Substitutions in a minibinder directed at an acetyl-CoA hydrolase/transferase domain

The target was an acetyl-CoA hydrolase/transferase C-terminal domain-containing protein from Marinobacter nauticus, possibly represented here by a single domain.

Target sequence: MVGYPASWVNNPDIIRLNDNMVSVNSALEIDLTGQINSEQIGDRPFSGTGGQLDFVRGAYAARNGRSFIALRSTAQSGFVSRIVPRLLGGAVTDPRNDVQFVVTEYGCVNLKGLSIPQRARALIQIASPEFQDHLEREATSLGWI

The site comprised an exposed strand, target Met21 to Ser26, and an adjoining, largely hydrophobic sheet face flanked by Arg66 and Arg72. The 67-residue minibinder began with its first strand paired to that target strand and its third helix lying across the face.

Starting binder sequence: SEERQNQIIELDLDGVLMNVKLRDAKKTMDELKEAAGDDLDSAPYAVALALKYIIKQYEEEDAAAAQ

A model of the two together, with the target as the first chain:
């Protein structure tokens, strides 16, 4: 394994110089517009996750680069969906316009270039089947689908 | 292709950065699944899911390029 000092690695202008760069980061939850929370559950302290966004942006900007956000579709033994209608009161680690590929055990979708209705449909497709009807109703109520 | 097999994948495992060559992605995916065990809510499990799709994307692109 080859490592570099953290200050060097967390600079998107350096990261993007790596042709074909692929970055994989995990997330706690994503909403139907594509906003990512990787850093906060409830009132828990902020952990300083600024490095994730640097890699997301750097990899996407690299020639032939790709960025992946990975998460399981549910938490708490299946009782909680990690794909949610909206992030309410939570931190946004990656803004929706920076997110490219999103992966769950149900699939992989590319959000770049998609409208909000297209993002909602794509993310519902990779949500746990148990929560898909709920997510569709919420997206319809918000006027997205 | 050999250039593609040497391509670097940067994995963020709970703040620990790991560089993996595409040629080693399948082995790394298996190791992360084994490390996660039954803890499907863990970062190793989530990263392994991404590696599966990364491998699939590049295999499909290589197949298309061979046409």
């Amino acid at each position: 394994m080859v490592g570099y000092p953290a200050s060097w690695v967390n600079n998107p202008d350096i990261i993007r110089l790596n042709d074909n760069m692929v970055s994989v980061n995990s997330a706690l939850e994503i909403d139907l517009t594509g906003q990512i929370n990787s850093e906060q559950i409830g009132d828990r302290p902020f952990s300083g996750t600024g490095g994730q966004l640097d890699f997301v942006r750097g990899a996407y900007a690299a020639r032939n680069g790709r960025s992946f956000i990975a998460l399981r579709s549910t938490a708490q033994s299946g009782f909680v969906s990690r794909i949610v209608p909206r992030l309410l009161g939570g931190a946004v680690t990656d803004p929706r316009n920076d997110v490219q590929f999103v992966v769950t055990e149900y699939g992989c979708v590319n959000l770049k270039g998609l409208s909000i209705p297209q993002r909602a449909r794509a993310l519902i497709q990779i949500a746990s089947p148990e929560f898909q009807d709920h997510l569709e109703r919420e997206a319809t109520s918000l006027g997205w689908i | 292709s050999e250039e593609r097999q040497n391509q670097i994948i940067e994995l963020d495992l709970d703040g620990v950065l790991m560089n993996v060559k595409l040629r080693d992605a399948k082995k790394t995916m298996d190791e992360l699944k084994e490390a996660a065990g039954d803890d499907l809510d863990s970062a190793p499990y989530a990263v392994a899911l991404a590696l599966k799709y990364i491998i699939k994307q590049y295999e499909e692109e290589d197949a298309a390029a061979a046409q």

All structures were computed, and every verdict reflects a predicted interface score, with no affinity measured. Each round was built on the running best and compared with it. Below, substituted residues belong to the binder and their contact partners to the target.

The first round changed Glu10 to Phe, Asp12 to Gln, Thr28 to Ile and Ala48 to Ser. In the first strand, Glu10 had packed on Met21 and Phe55 and made backbone hydrogen bonds with Val22 and Val24, while Asp12 had paired with Val24 and touched Asn25. The helical Thr28 and Ala48 had no steady contact. The variant ranked better and became the running best. The strand changed register: Phe10 paired with Asn20 and Val22 and packed on Asn18 and Met21, Gln12 paired with Val22 and Val24 and hydrogen-bonded to Ser23 and Asn25, and binder Asp14 joined the pairing at Val24. This longer pairing plausibly helped, although no substitution was isolated.

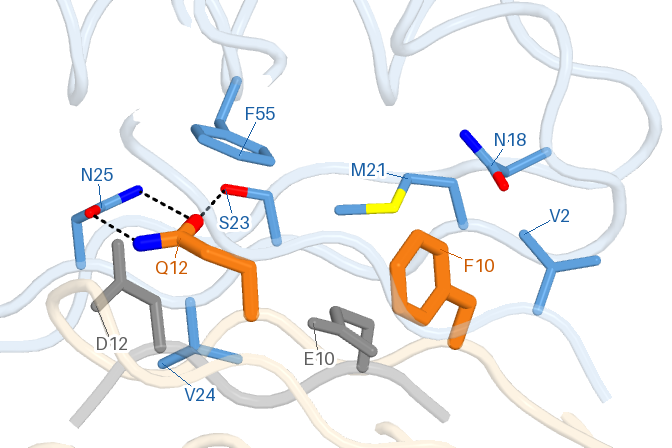
Glu10 to Phe and Asp12 to Gln near target Met21, Ser23, Asn25 and Phe55, with old side chains gray, new ones orange and target residues blue. Dashes in these pictures mark polar contacts in a single prediction; the text counts only contacts that most of the models share.

Round two combined Gln12 to Arg, Leu40 to Pro, Ala50 to Gly and Glu61 to Gln. Gln12 had bonded to Ser23 and Asn25, and the loop residue Leu40 had touched Arg72. In the third helix, Ala50 had rested on Val24 and Phe68, and Glu61 had formed a salt bridge with Arg66. The result was inferior by the score. Arg12 reached Gly50 and Gln52 but lost Ser23, and the strand slipped toward its original register. Pro40 retained Arg72, whereas Gly50 of the binder made little contact and Gln61 lost the salt bridge. Any of these losses could have contributed.

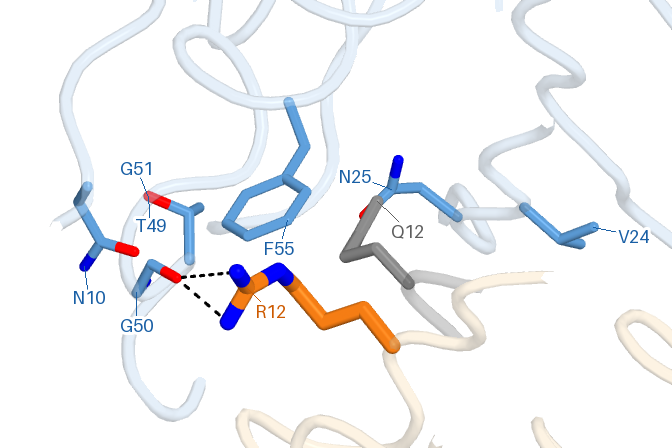
Gln12 to Arg beside target Val24, Asn25, Gly50 and Phe55.

Next came Asn19 to Asp, Ala50 to Leu and Glu61 to Asp. Asn19, in the second strand, had touched Met1; Ala50 had faced Val24 and Phe68, and Glu61 had engaged Arg66. This design ranked far worse. No binding arrangement could be predicted reliably, so the cause remained uncertain, but leucine may have been too large where the helix lay close to the sheet.

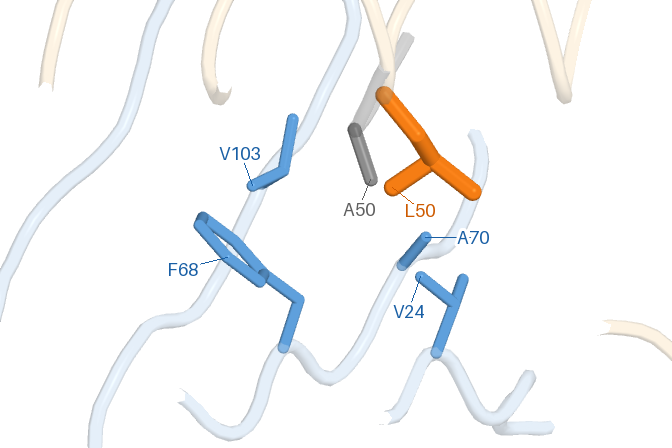
Ala50 to Leu among target Val24, Phe68, Ala70 and Val103.

Round four introduced Leu17 to Met and Tyr58 to Trp, at a second-strand position touching Phe55 and a third-helix position touching Arg66. The pair was computed to be unfavorable. Met17 still met Phe55, but Trp58 found no lasting partner, suggesting that the larger ring did not reproduce the fit of tyrosine against arginine.

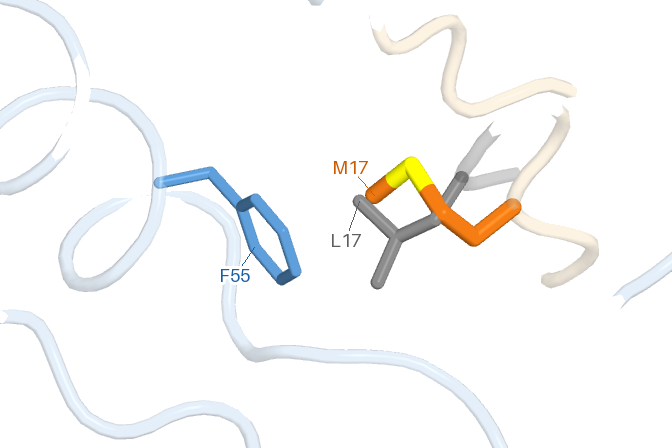
Leu17 to Met next to target Phe55.

In round five, Phe10 to Tyr accompanied Gly15 to Asn and Pro44 to Asp. Phe10 had packed on Asn18 and Met21, the loop residue Gly15 had grazed Ala6, and Pro44 in the third helix had no steady partner. The variant ranked worse. Tyr10 kept the same contacts and neither of the other new residues engaged the target, although binder Asp14 lost Asn25 and Leu17 moved from Phe55 to Met21. Replacing glycine and proline may have altered the local backbone.

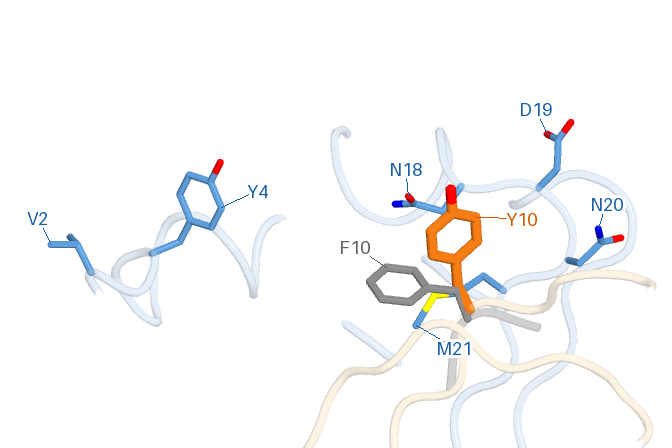
Phe10 to Tyr near target Asn18, Asn20 and Met21.

Round six changed Tyr53 to Leu and Gln57 to Val in the third helix. Tyr53 had covered Val103, Gly107 and Cys108, while Gln57 had hydrogen-bonded to Arg66 and packed on Phe101. The design was markedly inferior by the score. Leu53 retained only Cys108, and Val57, short and unable to form side-chain hydrogen bonds, scarcely reached Arg66. Binder Ala50 and Tyr58 also lost contacts, consistent with a less well seated helix.

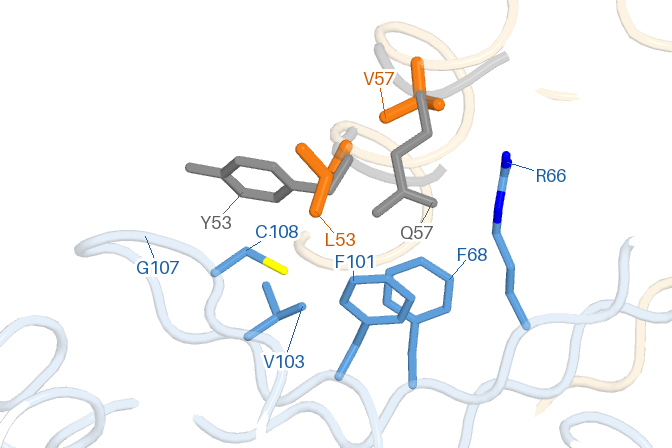
Tyr53 to Leu and Gln57 to Val opposite target Arg66, Phe101, Val103 and Cys108.

The seventh round made Leu17 to Phe, Leu49 to Phe and Ala50 to Glu. The old residues had touched, respectively, Phe55, Thr104 and Glu105, and Val24 and Phe68. The combination was computed to be strongly unfavorable and yielded no dependable model of the complex. Glutamate at position 50 would have pressed a bulky, charged group against hydrophobic residues, a plausible cause, though either phenylalanine could have contributed.

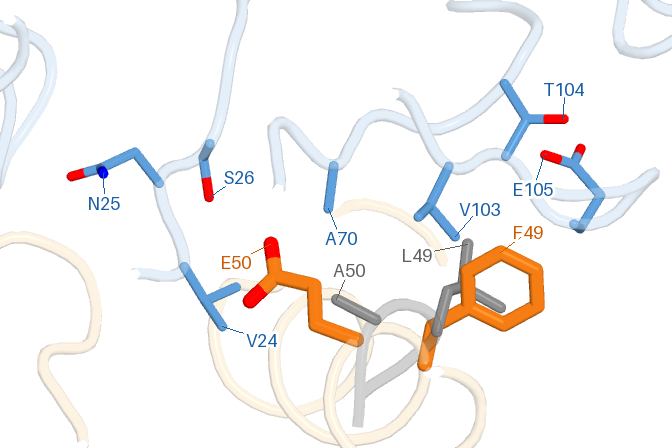
Leu49 to Phe and Ala50 to Glu near target Val24, Ala70, Thr104 and Glu105.

Round eight combined Ile8 to Tyr, Gln12 to Ser, Asp14 to Phe and Leu49 to Tyr. Ile8 had made a backbone hydrogen bond to Asn20, and Gln12 had bonded to Ser23 and Asn25. Just beyond the strand, Asp14 had paired with Val24, touched Asn25 and hydrogen-bonded to Ser26; Leu49 had packed on Thr104 and Glu105. The variant ranked much worse. Tyr8 preserved its bond, but Ser12 kept only backbone pairing and Phe55, Phe14 merely brushed Val24, and Tyr49 lost Thr104. Removal of the polar network at Ser23, Asn25 and Ser26 was a likely contributor.

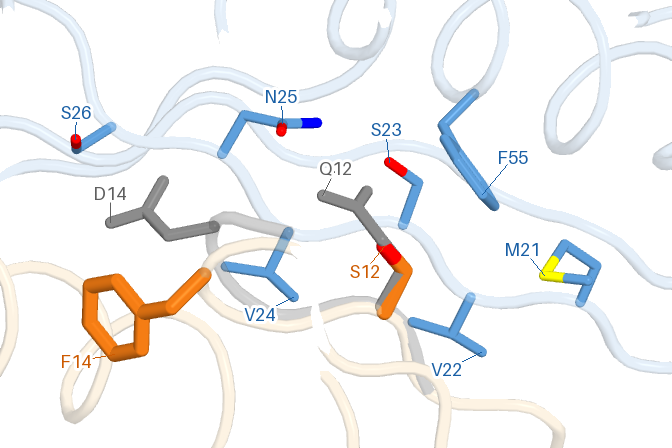
Gln12 to Ser and Asp14 to Phe along target Ser23, Val24, Asn25 and Ser26.

Phe10 to Glu and Asn19 to Met followed, replacing residues that had packed on Asn18 and Met21 and on Met1, respectively. By the score, this design was far inferior. Glu10 still touched Asn18 and Met21 but lost its pairing with Asn20, and Met19 hardly met the target. Binder Leu13 and Asp14 also lost their hold on Val24, suggesting that a charged residue beside Met21 supported the extended pairing poorly.

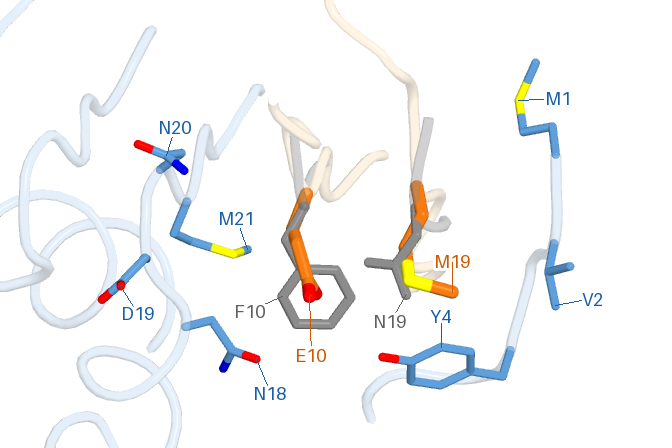
Phe10 to Glu and Asn19 to Met near target Met1, Asn18 and Met21.

Round ten paired Ile9 to Val with Tyr53 to Leu. Ile9, in the first strand, had packed on Val22, and Tyr53 on Val103, Gly107 and Cys108. The substitutions were computed to be unfavorable. Val9 kept Val22, while Leu53 held Val103 and Cys108 without Gly107, and binder Gln57 lost Phe101. Leucine may have fitted this shallow patch less well than a flat ring. The milder decline than in round six hinted that Gln57 had mattered there.

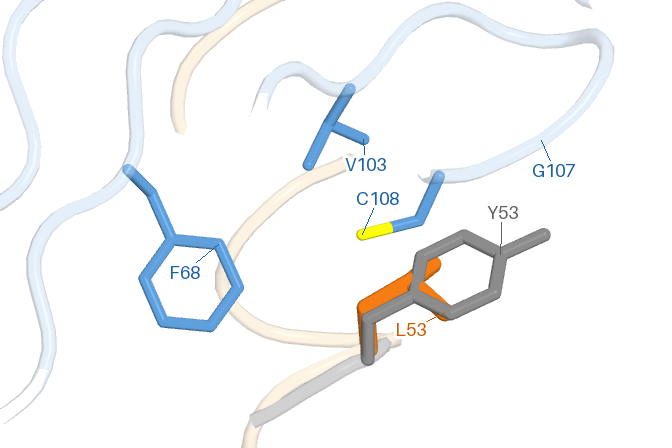
Tyr53 to Leu beside target Val103, Gly107 and Cys108.

In round eleven, Phe10 to Met was joined by Asp41 to Glu. Phe10 had lain against Asn18 and Met21, and the loop residue Asp41 had formed a salt bridge with Arg72. The ranking was essentially unchanged, and the running best stayed. Met10 reproduced the phenylalanine contacts, suggesting that a ring was not required. Glu41 exchanged the salt bridge for packing on Ala75 and hydrogen bonds to the Gln76–Gly78 backbone and Arg82, which may have compensated.

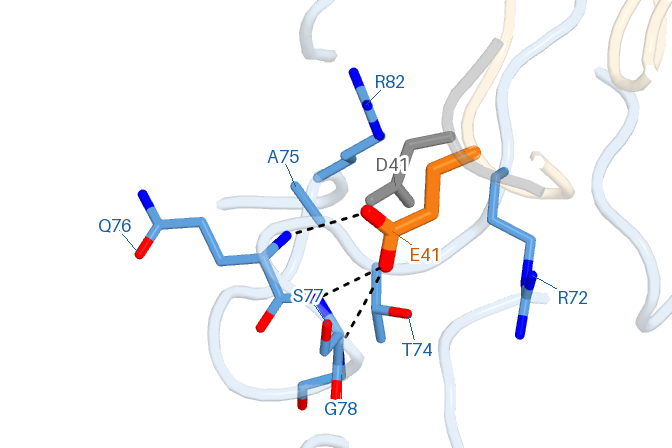
Asp41 to Glu near target Arg72, Ala75, Gln76 and Arg82.

Round twelve changed Leu51 to Met and Tyr53 to His. Leu51, in the third helix, had no steady contact, whereas Tyr53 had covered Val103, Gly107 and Cys108. The variant was superior by the score and was carried forward. Met51 stayed off the interface, and His53 touched Val103 and Cys108, as leucine had in round ten. The contacts thus did not explain the gain; a compact, flat ring may have suited the patch, or Met51 may have acted within the binder.

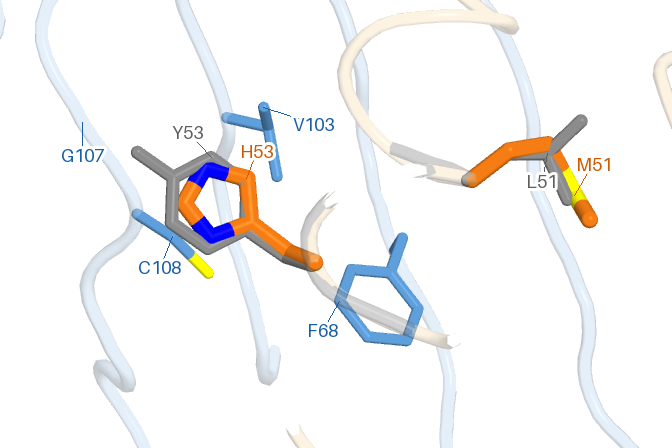
Tyr53 to His and Leu51 to Met, with target Phe68, Val103 and Cys108.

The thirteenth round introduced Ala43 to His and Leu49 to Tyr, both in the third helix. Ala43 had only skimmed Ser26, and Leu49 had packed on Thr104 and Glu105. It ranked worse. Yet His43 hydrogen-bonded to Ser26 and touched Ile41, and Tyr49 added Val103. The added contacts left the decline unexplained, although bulkier side chains might have hindered close approach of the helix.

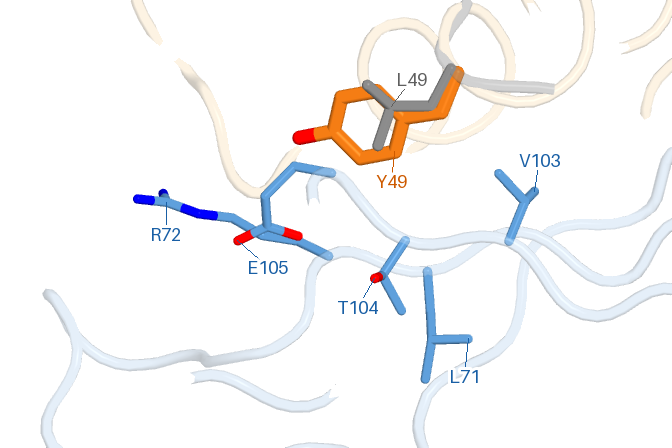
Leu49 to Tyr near target Val103, Thr104 and Glu105.

Round fourteen comprised Leu11 to Val, Leu13 to Ser, Gln57 to Lys and Tyr58 to Val. The strand leucines had packed on Val22 and Val24, respectively; Gln57 and Tyr58 had both engaged Arg66. The set was computed to be highly unfavorable. The binder shifted, Val11 and Ser13 made only glancing contact, and the pairing frayed at both ends. Lys57 kept Phe101, but neither it nor Val58 held Arg66. Reduced hydrophobic packing and a positive charge near the arginine probably both contributed.

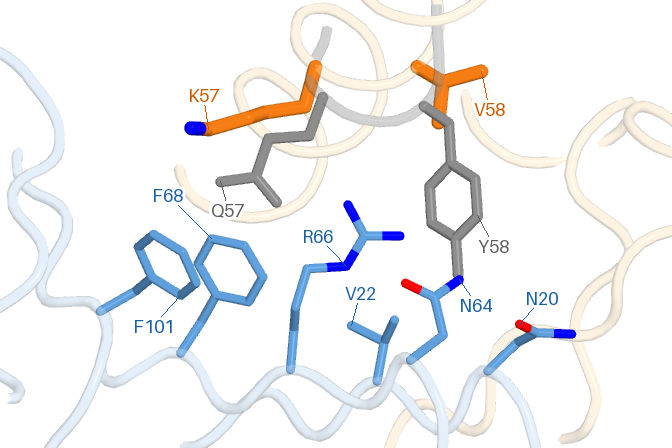
Gln57 to Lys and Tyr58 to Val near target Arg66, Phe68 and Phe101.

Round fifteen combined Leu17 to Phe, Asp41 to Phe, His53 to Asn and Ile54 to Phe. Leu17 had touched Phe55, Asp41 had bridged to Arg72, His53 had met Val103 and Cys108, and its neighbor Ile54 had packed on Val22 and Phe68. The design ranked far worse. Phe17 moved to Val9 and Met21, Phe41 touched Arg72 without charge pairing, Asn53 kept only Cys108, and Phe54 retained both partners. The lost salt bridge and reduced coverage at position 53 were plausible causes.

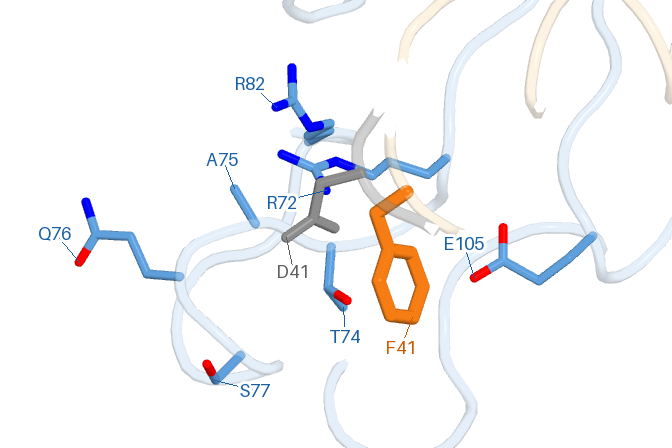
Asp41 to Phe near target Arg72, Ala75 and Arg82.

Round sixteen made Leu22 to Arg, Ala25 to Leu and Val47 to His. The first two, in the second helix, had no steady contact, while Val47 in the third had packed on Val24. The variant was computed to be favorable and became the running best. Arg22 and Leu25 remained off the interface, and His47 only grazed Val24. Elsewhere, binder Tyr45 gained Arg72, Gln7 gained Asn20 and Gln12 packed on Ser23, so the benefit may have come indirectly from a small repositioning.

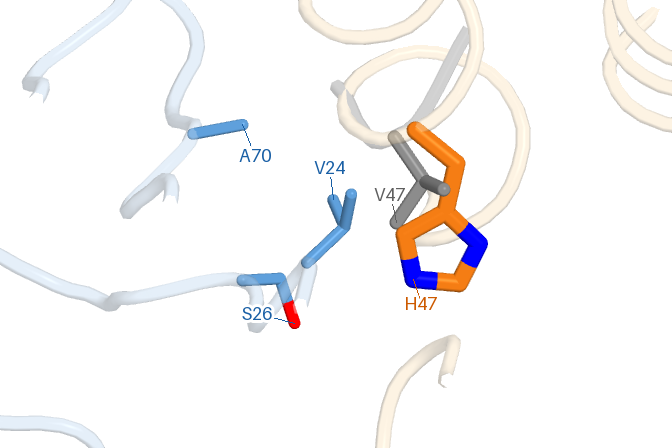
Val47 to His near target Val24, Ser26 and Ala70.

This design, carrying the substitutions of rounds one, twelve and sixteen, was the best overall. It ranked far better than the start, and its interface was predicted with confidence.

Final binder sequence: SEERQNQIIFLQLDGVLMNVKRRDLKKIMDELKEAAGDDLDSAPYAHSLAMKHIIKQYEEEDAAAAQ

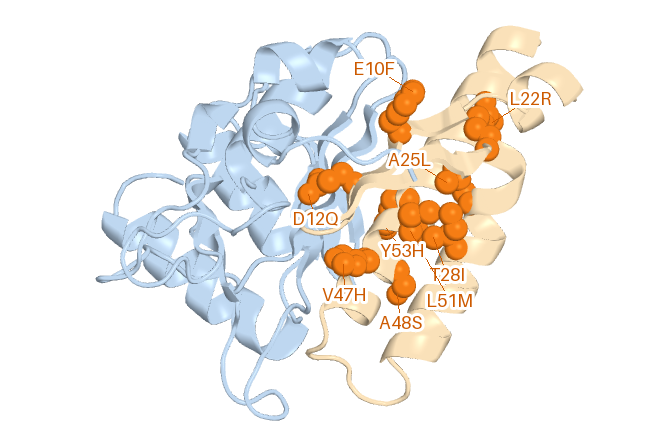
The final complex, with the target pale blue, the binder pale orange and side chains differing from the start as orange spheres.

Because substitutions came in groups, the preferences of this target remained inferences. The predictions favored a binder strand paired along target Asn20 to Val24, with a large hydrophobic residue, Phe or Met, at binder position 10, and Ile9, Leu11 and Leu13 covering target Val22 and Val24. They also favored polar Gln12 and Asp14 bonding to target Ser23, Asn25 and Ser26. In the third helix, the preferred residues were leucine at 49, a small alanine at 50, a flat ring such as histidine at 53 over target Val103 and Cys108, and isoleucine at 54 against target Val22 and Phe68. Binder Gln57, Tyr58 and Glu61 complemented target Arg66, and an acidic residue at binder position 41 suited the region of target Arg72 and Arg82. The predictions argued against charge at binder position 10, bulk or charge at 50, aromatic residues at 49, shortening the strand leucines, and removing the partners of target Ser26 or Arg66.